Biochemist: The starting design is a 67-residue minibinder against a carboxypeptidase regulatory-like domain-containing protein from Caulifigura coniformis.

The target sequence is: MSTPARSSLTAAIVLMASLTGCSGGVELNRREVRGSVTMKGEPLETGTVTLFPLGNGHVASGRIENGTFLIEQAFGPIPGDYRVEITGQKSTGKMIRVEEPGAEPREVAETKSIVPGEYNERSTLALTVGEKETVVEQSFELK

The binder starts as: DELRDEALDAYRRWVERVGKPEAFEEFLKRLARIRSDDQLRAYKRMLEHAERSGDYEGNFEALMRFR

Modelled complex:
Amino acid sequence: MSTPARSSLTAAIVLMASLTGCSGGVELNRREVRGSVTMKGEPLETGTVTLFPLGNGHVASGRIENGTFLIEQAFGPIPGDYRVEITGQKSTGKMIRVEEPGAEPREVAETKSIVPGEYNERSTLALTVGEKETVVEQSFELK
Amino acid sequence: DELRDEALDAYRRWVERVGKPEAFEEFLKRLARIRSDDQLRAYKRMLEHAERSGDYEGNFEALMRFR
Repeated sequence: MSTPARSSLTAAIVLMASLTGCSGGVELNRREVRGSVTMKGEPLETGTVTLFPLGNGHVASGRIENGTFLIEQAFGPIPGDYRVEITGQKSTGKMIRVEEPGAEPREVAETKSIVPGEYNERSTLALTVGEKETVVEQSFELK
Repeated sequence: DELRDEALDAYRRWVERVGKPEAFEEFLKRLARIRSDDQLRAYKRMLEHAERSGDYEGNFEALMRFR
């Protein structure tokens, strides 16, 4: 079997060449970020965690599903300090019909935003991504 | 609505600056899937960040993978 190190290096080199125009070419230093999110003690069923760099870096985001989120390493933040925004929604129990440019009309669940603006628009939530770990565990307990 | 128009304007500026008109159709699909106002405002803030940083290519994947 091929050694993991050689397979990884070969794949990384090919990916870098294939993705130069897409990823900026210098972001080999990405981290996976994962954790849980609660709102008033309850797992946040649906939402988004977004990391805005305070210094160098790019935005990273991950979907919240069933109280957990994952930002995959391939699209994750580089080491540094980040401002964190969290949004979340809950189904109202109704279905609505949506008509969107370039798409067929469809029915979707109506949702209601349940995370206050102090955790998104006016967020002071933070995350520091260290240089030594490739996986960052961080949970958020929103009040 | 006004939030969607603002996001479209911000994205149009982004496309013009980086010269990637082929990304516009995919952007429309992403924007159309954003149903809540807080998500749309968050997406607008992501676009504004990309514009302020000047690193549109570095933020491209986040913009295309939101939600």

How does it sit?

Structural biologist: Its third and fourth helices lie against the target's strands and nearby loops. Helix 3 reaches the target's Thr87, Glu85 and Phe52, helix 4 meets Val59 and Phe75, and the tail rests on Thr48. Every structure and binding effect here is a computed estimate, not a measurement. Each round alters the parent, the best design so far, which gives way only to a better predicted binder.

Biochemist: What does M46T+A62H do?

Structural biologist: Predicted affinity is essentially unchanged. In helix 3, Met46 covers the target's Thr50, Phe52 and Val59, while the shorter threonine reaches only Val59. In helix 4, His62 extends alanine's Val59 contact to the target's His58, Ala60 and Phe75 and adds backbone hydrogen bonds. Gains and losses may cancel.

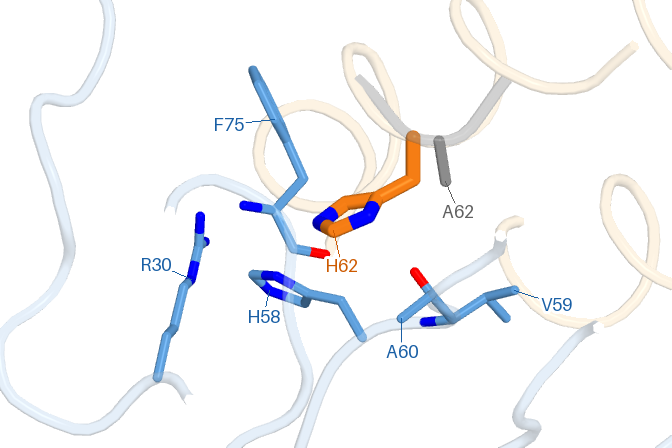
A62H near the target's Arg30, His58, Val59, Ala60 and Phe75, with the old side chain gray, the new one orange and target residues blue. Dashes in these pictures mark polar contacts in a single prediction; the text counts only contacts that most of the models share.

Biochemist: And E57A+F66L+R67Q?

Structural biologist: That is a poorer predicted binder. Position 57 has no steady contact either way, Leu66 still rests on the target's Thr48, and position 67 stays peripheral. The binder's Gln39 loses its hydrogen bonds to the target's Thr48 and Thr87, but no single replacement can be blamed.

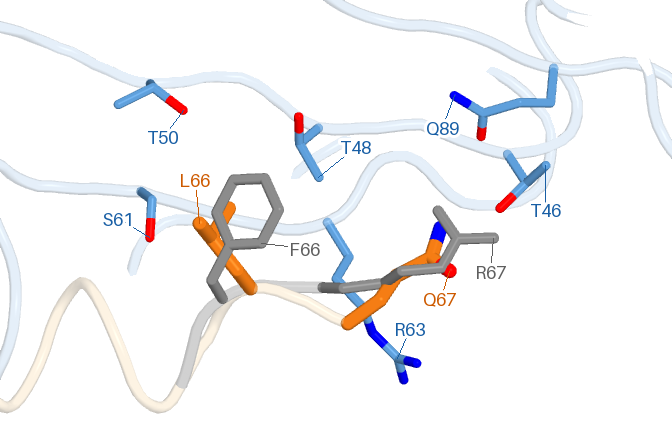
R67Q and F66L with the target's Thr46, Thr48, Thr50, Ser61, Arg63 and Gln89.

Biochemist: What about D38T alone?

Structural biologist: Predicted affinity decreases. Asp38, in helix 3, lies against the target's Thr87 and hydrogen-bonds to Ser113. Threonine keeps only the Thr87 contact, so the carboxylate's bond probably matters.

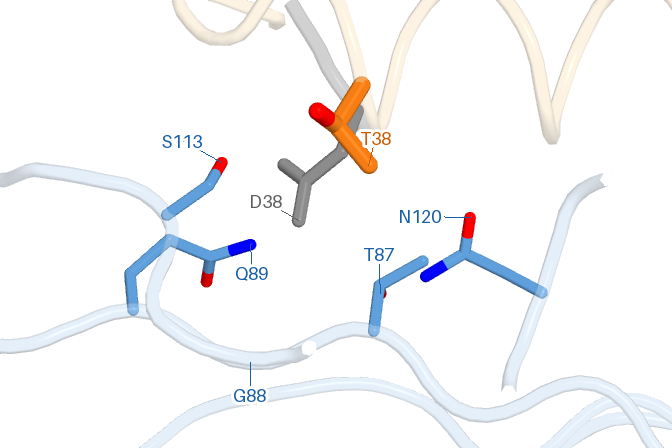
D38T beside the target's Thr87, Gly88, Gln89, Ser113 and Asn120.

Biochemist: How does E61K+A62K+R67K fare?

Structural biologist: It is predicted to destabilize the complex severely. No reliable pose emerges, so the new contacts are unknown. Glu61 and Ala62 normally rest on the target's Phe75 and Val59, and added positive charge may suit that greasy patch poorly.

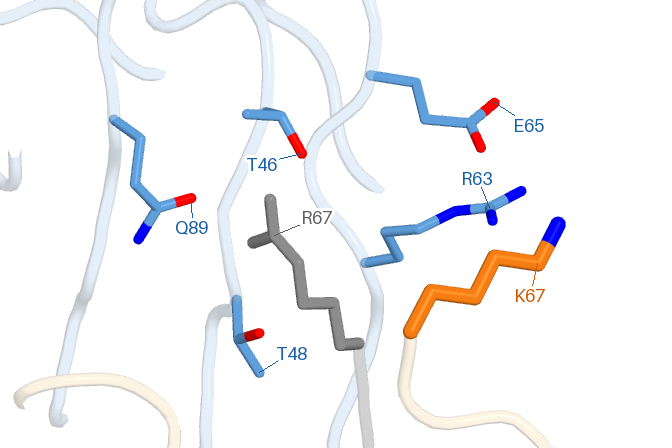
R67K near the target's Thr46, Thr48, Arg63, Glu65 and Gln89.

Biochemist: What happens with A62T?

Structural biologist: Predicted binding holds level. Threonine keeps the contact with the target's Val59, hydrogen-bonds to its backbone and reaches Ala60. Meanwhile the binder's Gln39 trades a bond to the target's Thr87 for contact with Gln89.

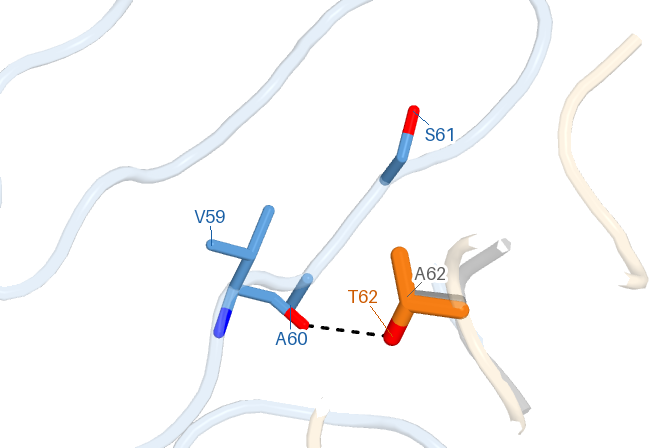
A62T against the target's Val59, Ala60 and Ser61.

Biochemist: And R33A?

Structural biologist: Predicted affinity increases, and this becomes the parent. Arg33, in helix 2, only grazes the target's Glu100, and alanine makes no lasting contact. The interface doesn't explain the gain, though alanine may favor the binder's helix.

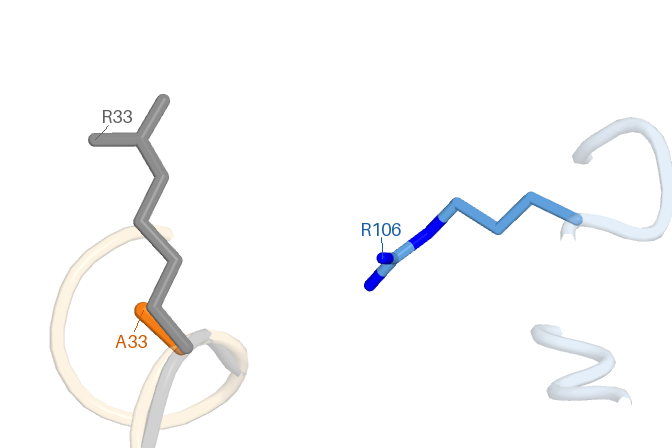
R33A with the target's Arg106.

Biochemist: What does D38F do?

Structural biologist: It is predicted to diminish binding greatly. The ring spreads over the target's Thr87, Gly88, Gln89 and Ser113 but cannot make aspartate's hydrogen bond. The binder's Arg45 also leaves the target's Phe52. Extra bulk seems a poor substitute on this polar surface.

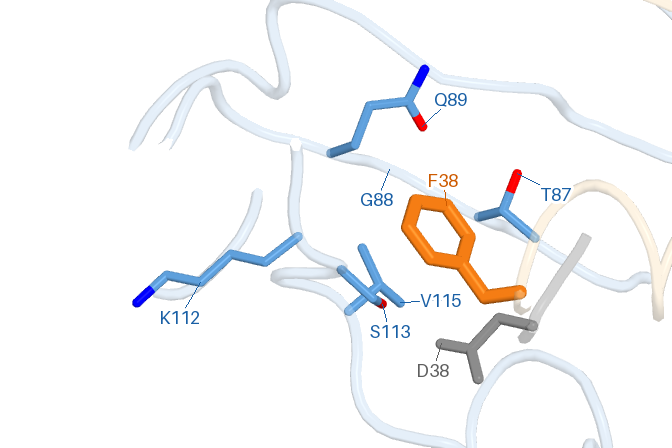
D38F among the target's Thr87, Gly88, Gln89, Lys112, Ser113 and Val115.

Biochemist: How about A62T+F66L?

Structural biologist: The pair makes a much poorer predicted binder. Thr62 bonds to the target's Val59 backbone again, but Leu66 only brushes Thr48, where phenylalanine sat firmly. The binder's Gln39 and Arg67 also lose their hydrogen bonds to that threonine. Since A62T was neutral in the earlier parent, I suspect the lost ring.

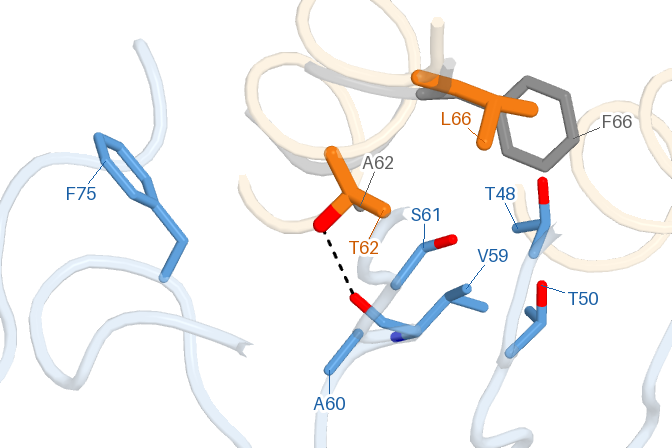
A62T and F66L with the target's Thr48, Thr50, Val59, Ala60, Ser61 and Phe75.

Biochemist: And D38T+G58V+N59I?

Structural biologist: Predicted affinity decreases sharply, with no dependable pose. Besides the polar group of Asp38, this removes the helix 4 amide of Asn59, which hydrogen-bonds to the target's Val59 backbone. Valine also adds bulk where the binder's Gly58 skims the target's His58. Any of these could contribute.

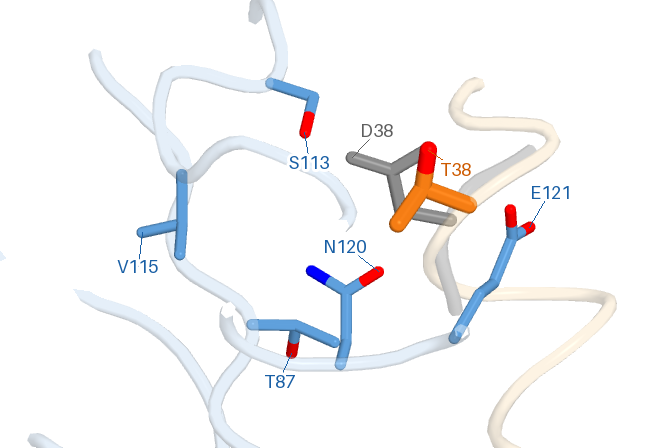
D38T near the target's Thr87, Ser113, Val115, Asn120 and Glu121.

Biochemist: What comes of R45T+F66Q?

Structural biologist: It is predicted to destabilize the complex greatly, and the binder's placement is uncertain. Arg45, in helix 3, lies along the target's Phe52 and Glu121 and forms a salt bridge with Glu85. Threonine has neither that reach nor the charge, but the Phe66 ring disappears too.

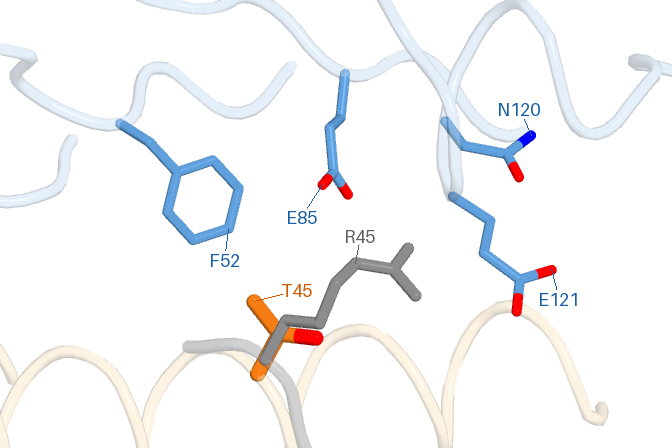
R45T, laid onto the parent's pose, with the target's Phe52, Glu85, Asn120 and Glu121.

Biochemist: And R41W+R65K?

Structural biologist: Predicted binding falls steeply. Arg41, in helix 3, only grazes the target's Glu121, whereas tryptophan presses against Glu85, Thr87, Asn120 and Glu121. Lys65 keeps arginine's contact with the target's Phe75. The binder shifts and its Arg45 loses packing against both glutamates, perhaps crowded by the indole.

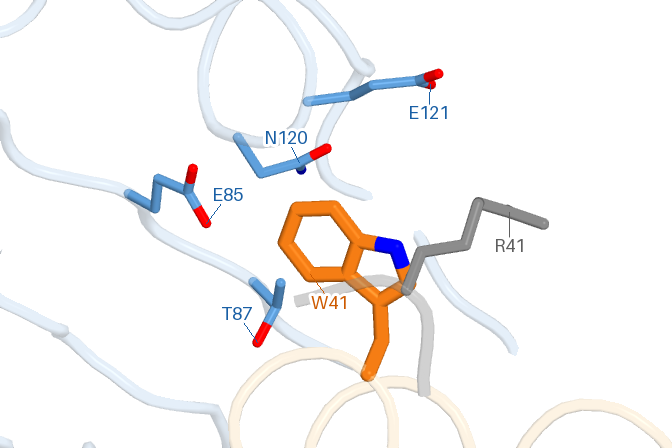
R41W beside the target's Glu85, Thr87, Asn120 and Glu121.

Biochemist: What about Q39N+A42P+R45Q?

Structural biologist: That is a far poorer predicted binder, without a trustworthy pose. Asparagine may be too short for Gln39's bond to the target's Thr48, proline may disrupt helix 3, and glutamine cannot form Arg45's salt bridge. I can't separate these effects.

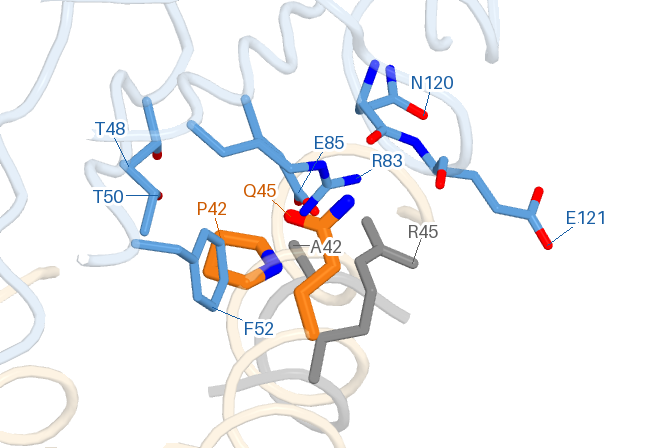
R45Q and A42P, laid onto the parent's pose, with the target's Thr48, Thr50, Phe52, Arg83, Glu85, Asn120 and Glu121.

Biochemist: How does R45F+R67D do?

Structural biologist: Predicted affinity drops heavily, and the pose is unresolved. Phenylalanine might suit the target's Phe52 but offers Glu85 no charge. Arg67 lies against the target's Arg63, so aspartate looks complementary, yet any benefit there fails to rescue the pair.

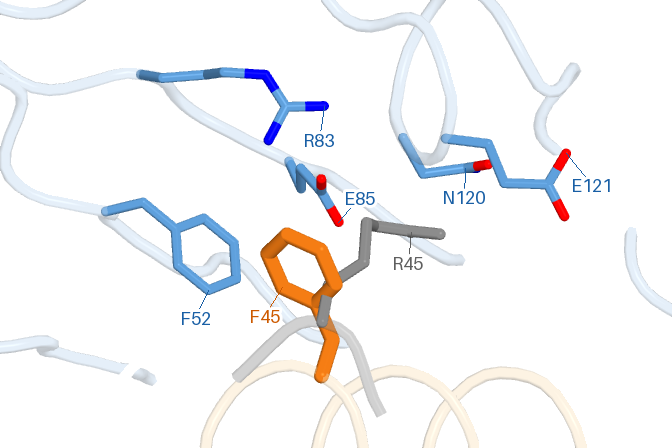
R45F near the target's Phe52, Arg83, Glu85, Asn120 and Glu121.

Biochemist: And E22T+M46V?

Structural biologist: This is predicted to boost binding and becomes the parent. Position 22, in a loop, has no steady target contact before or after. Val46 gives up the target's Thr50 but keeps Phe52 and Val59. Repulsion between the binder's Arg67 and the target's Arg63 may ease, though the contacts don't clearly account for the gain.

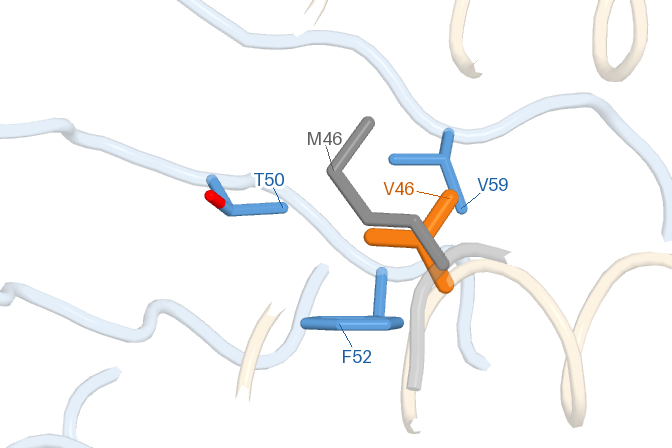
M46V against the target's Thr50, Phe52 and Val59.

Biochemist: What does R67W do?

Structural biologist: It is predicted to destabilize the complex markedly. Like arginine, this terminal tryptophan lies against the target's Arg63 and keeps a backbone hydrogen bond with Thr48. Those contacts don't explain the loss, but the pose moves, possibly to fit the rigid ring.

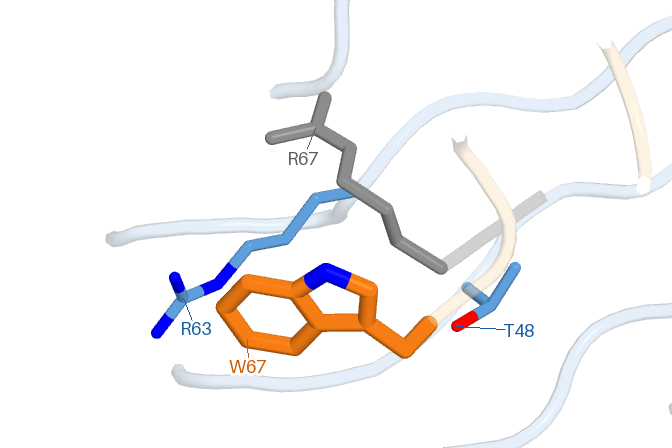
R67W with the target's Thr48 and Arg63.

Biochemist: And E26K+H49Q+N59F?

Structural biologist: Predicted affinity decreases greatly. Position 26, in helix 2, stays clear of the target. In helix 3, Gln49 keeps histidine's contacts with the target's Phe52 and Val59 but loses Pro53. Phe59 forfeits asparagine's bond to the target's backbone and finds no steady partner. The binder shifts, plausibly through these losses.

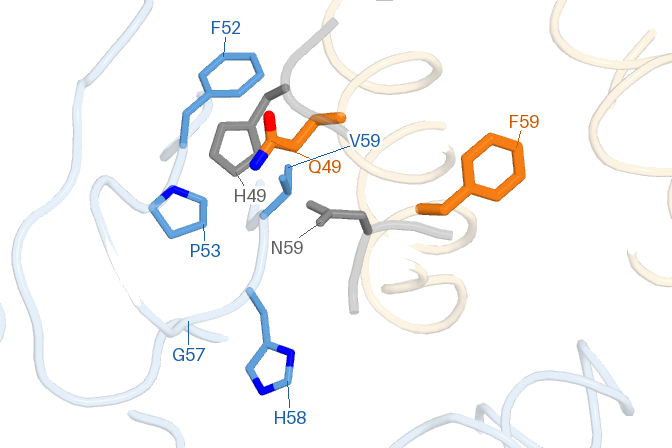
H49Q and N59F near the target's Phe52, Pro53, Gly57, His58 and Val59.

Biochemist: What about S36A+V46M+A62T?

Structural biologist: It is a better predicted binder and becomes the parent. In the loop before helix 3, Ala36 settles against the target's Gln89, which serine only brushed. Met46 regains the target's Thr50, and Thr62 bonds to the Val59 backbone while reaching Ala60 and Ser61. Closer packing may help, but no replacement earns the credit alone.

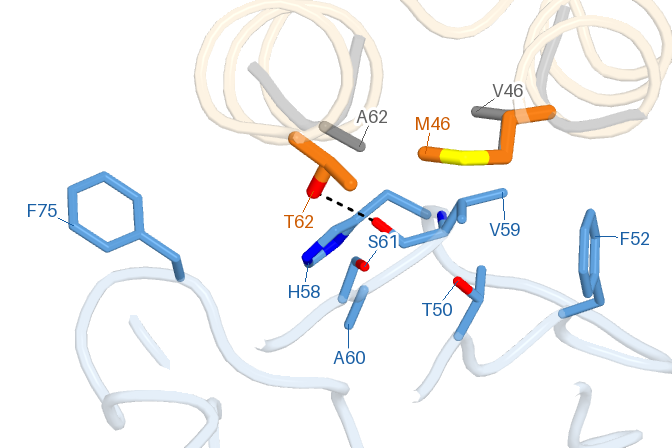
V46M and A62T with the target's Thr50, Phe52, His58, Val59, Ala60, Ser61 and Phe75.

Biochemist: How does R35M+D38S+R41H fare?

Structural biologist: It is predicted to diminish binding substantially. Met35 loses arginine's faint loop contacts. Ser38 bonds to the target's Thr87 and Gln89 instead of Ser113, and His41 turns what is now a salt bridge with Glu121 into a hydrogen bond. The pose shifts, and the binder's Gln39 and Arg45 let go of the target's Thr48 and Phe52, respectively. The new bonds apparently don't compensate.

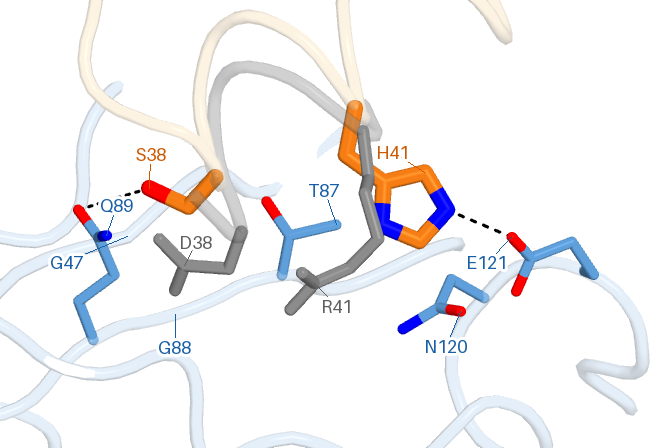
D38S and R41H, with the old binder laid onto the new pose, near the target's Gly47, Thr87, Gly88, Gln89, Asn120 and Glu121.

Biochemist: And T22K+N59F+T62A?

Structural biologist: Predicted affinity decreases steeply. Position 22 remains out of contact. Phe59 and Ala62 each give up a hydrogen bond to the target's Val59 backbone, and the binder's Met46 slips off that valine. Earlier parents tolerate Ala62, which points toward N59F without proving it.

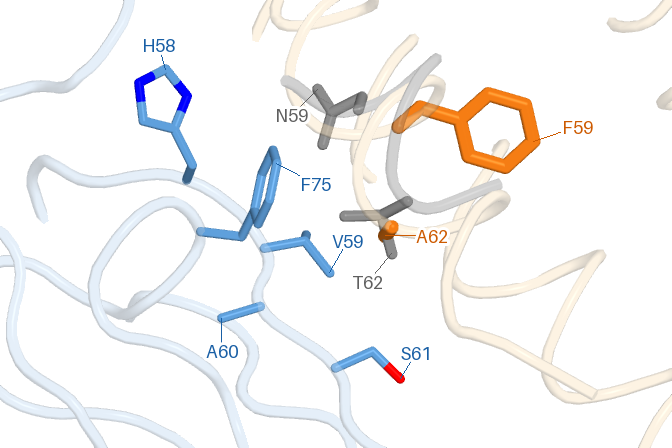
T62A and N59F near the target's His58, Val59, Ala60, Ser61 and Phe75.

Biochemist: Which design comes out best overall?

Structural biologist: The one carrying E22T+R33A+S36A+A62T, with Met46 restored. It is a far better predicted binder than the start, and its interface is modelled with confidence.

Its sequence is: DELRDEALDAYRRWVERVGKPTAFEEFLKRLAAIRADDQLRAYKRMLEHAERSGDYEGNFETLMRFR

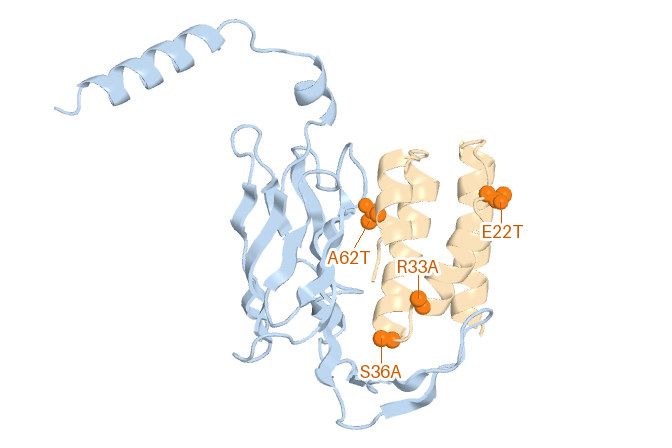
The whole final complex, with the target pale blue, the binder pale orange and side chains that differ from the start as orange spheres.

Biochemist: So what does this target want?

Structural biologist: The predictions favor a nonpolar center with well-placed polar groups around it. On helix 3, that means methionine or valine at 46 and histidine at 49 over the target's Phe52 and Val59. The binder's Asp38 bonds to the target's Ser113 and its Gln39 to Thr48, while its Arg41 and Arg45 pair with Glu121 and Glu85.

On helix 4, the binder's Asn59 and Thr62 hydrogen-bond to the target's Val59 backbone, though alanine is tolerated at 62. Its Glu61 and Arg65 lie on the target's Phe75 and form salt bridges with Arg30 and Glu72. The tail favors Phe66 against the target's Thr48, followed by arginine, and alanine suits positions 33 and 36.

The predictions argue against threonine or phenylalanine at 38 and tryptophan at 67, each tested alone. Less certainly, since the replacements come in groups, they argue against losing Arg45, Asn59 or Phe66, putting tryptophan at 41 or proline in helix 3, and adding lysines at 61 and 62.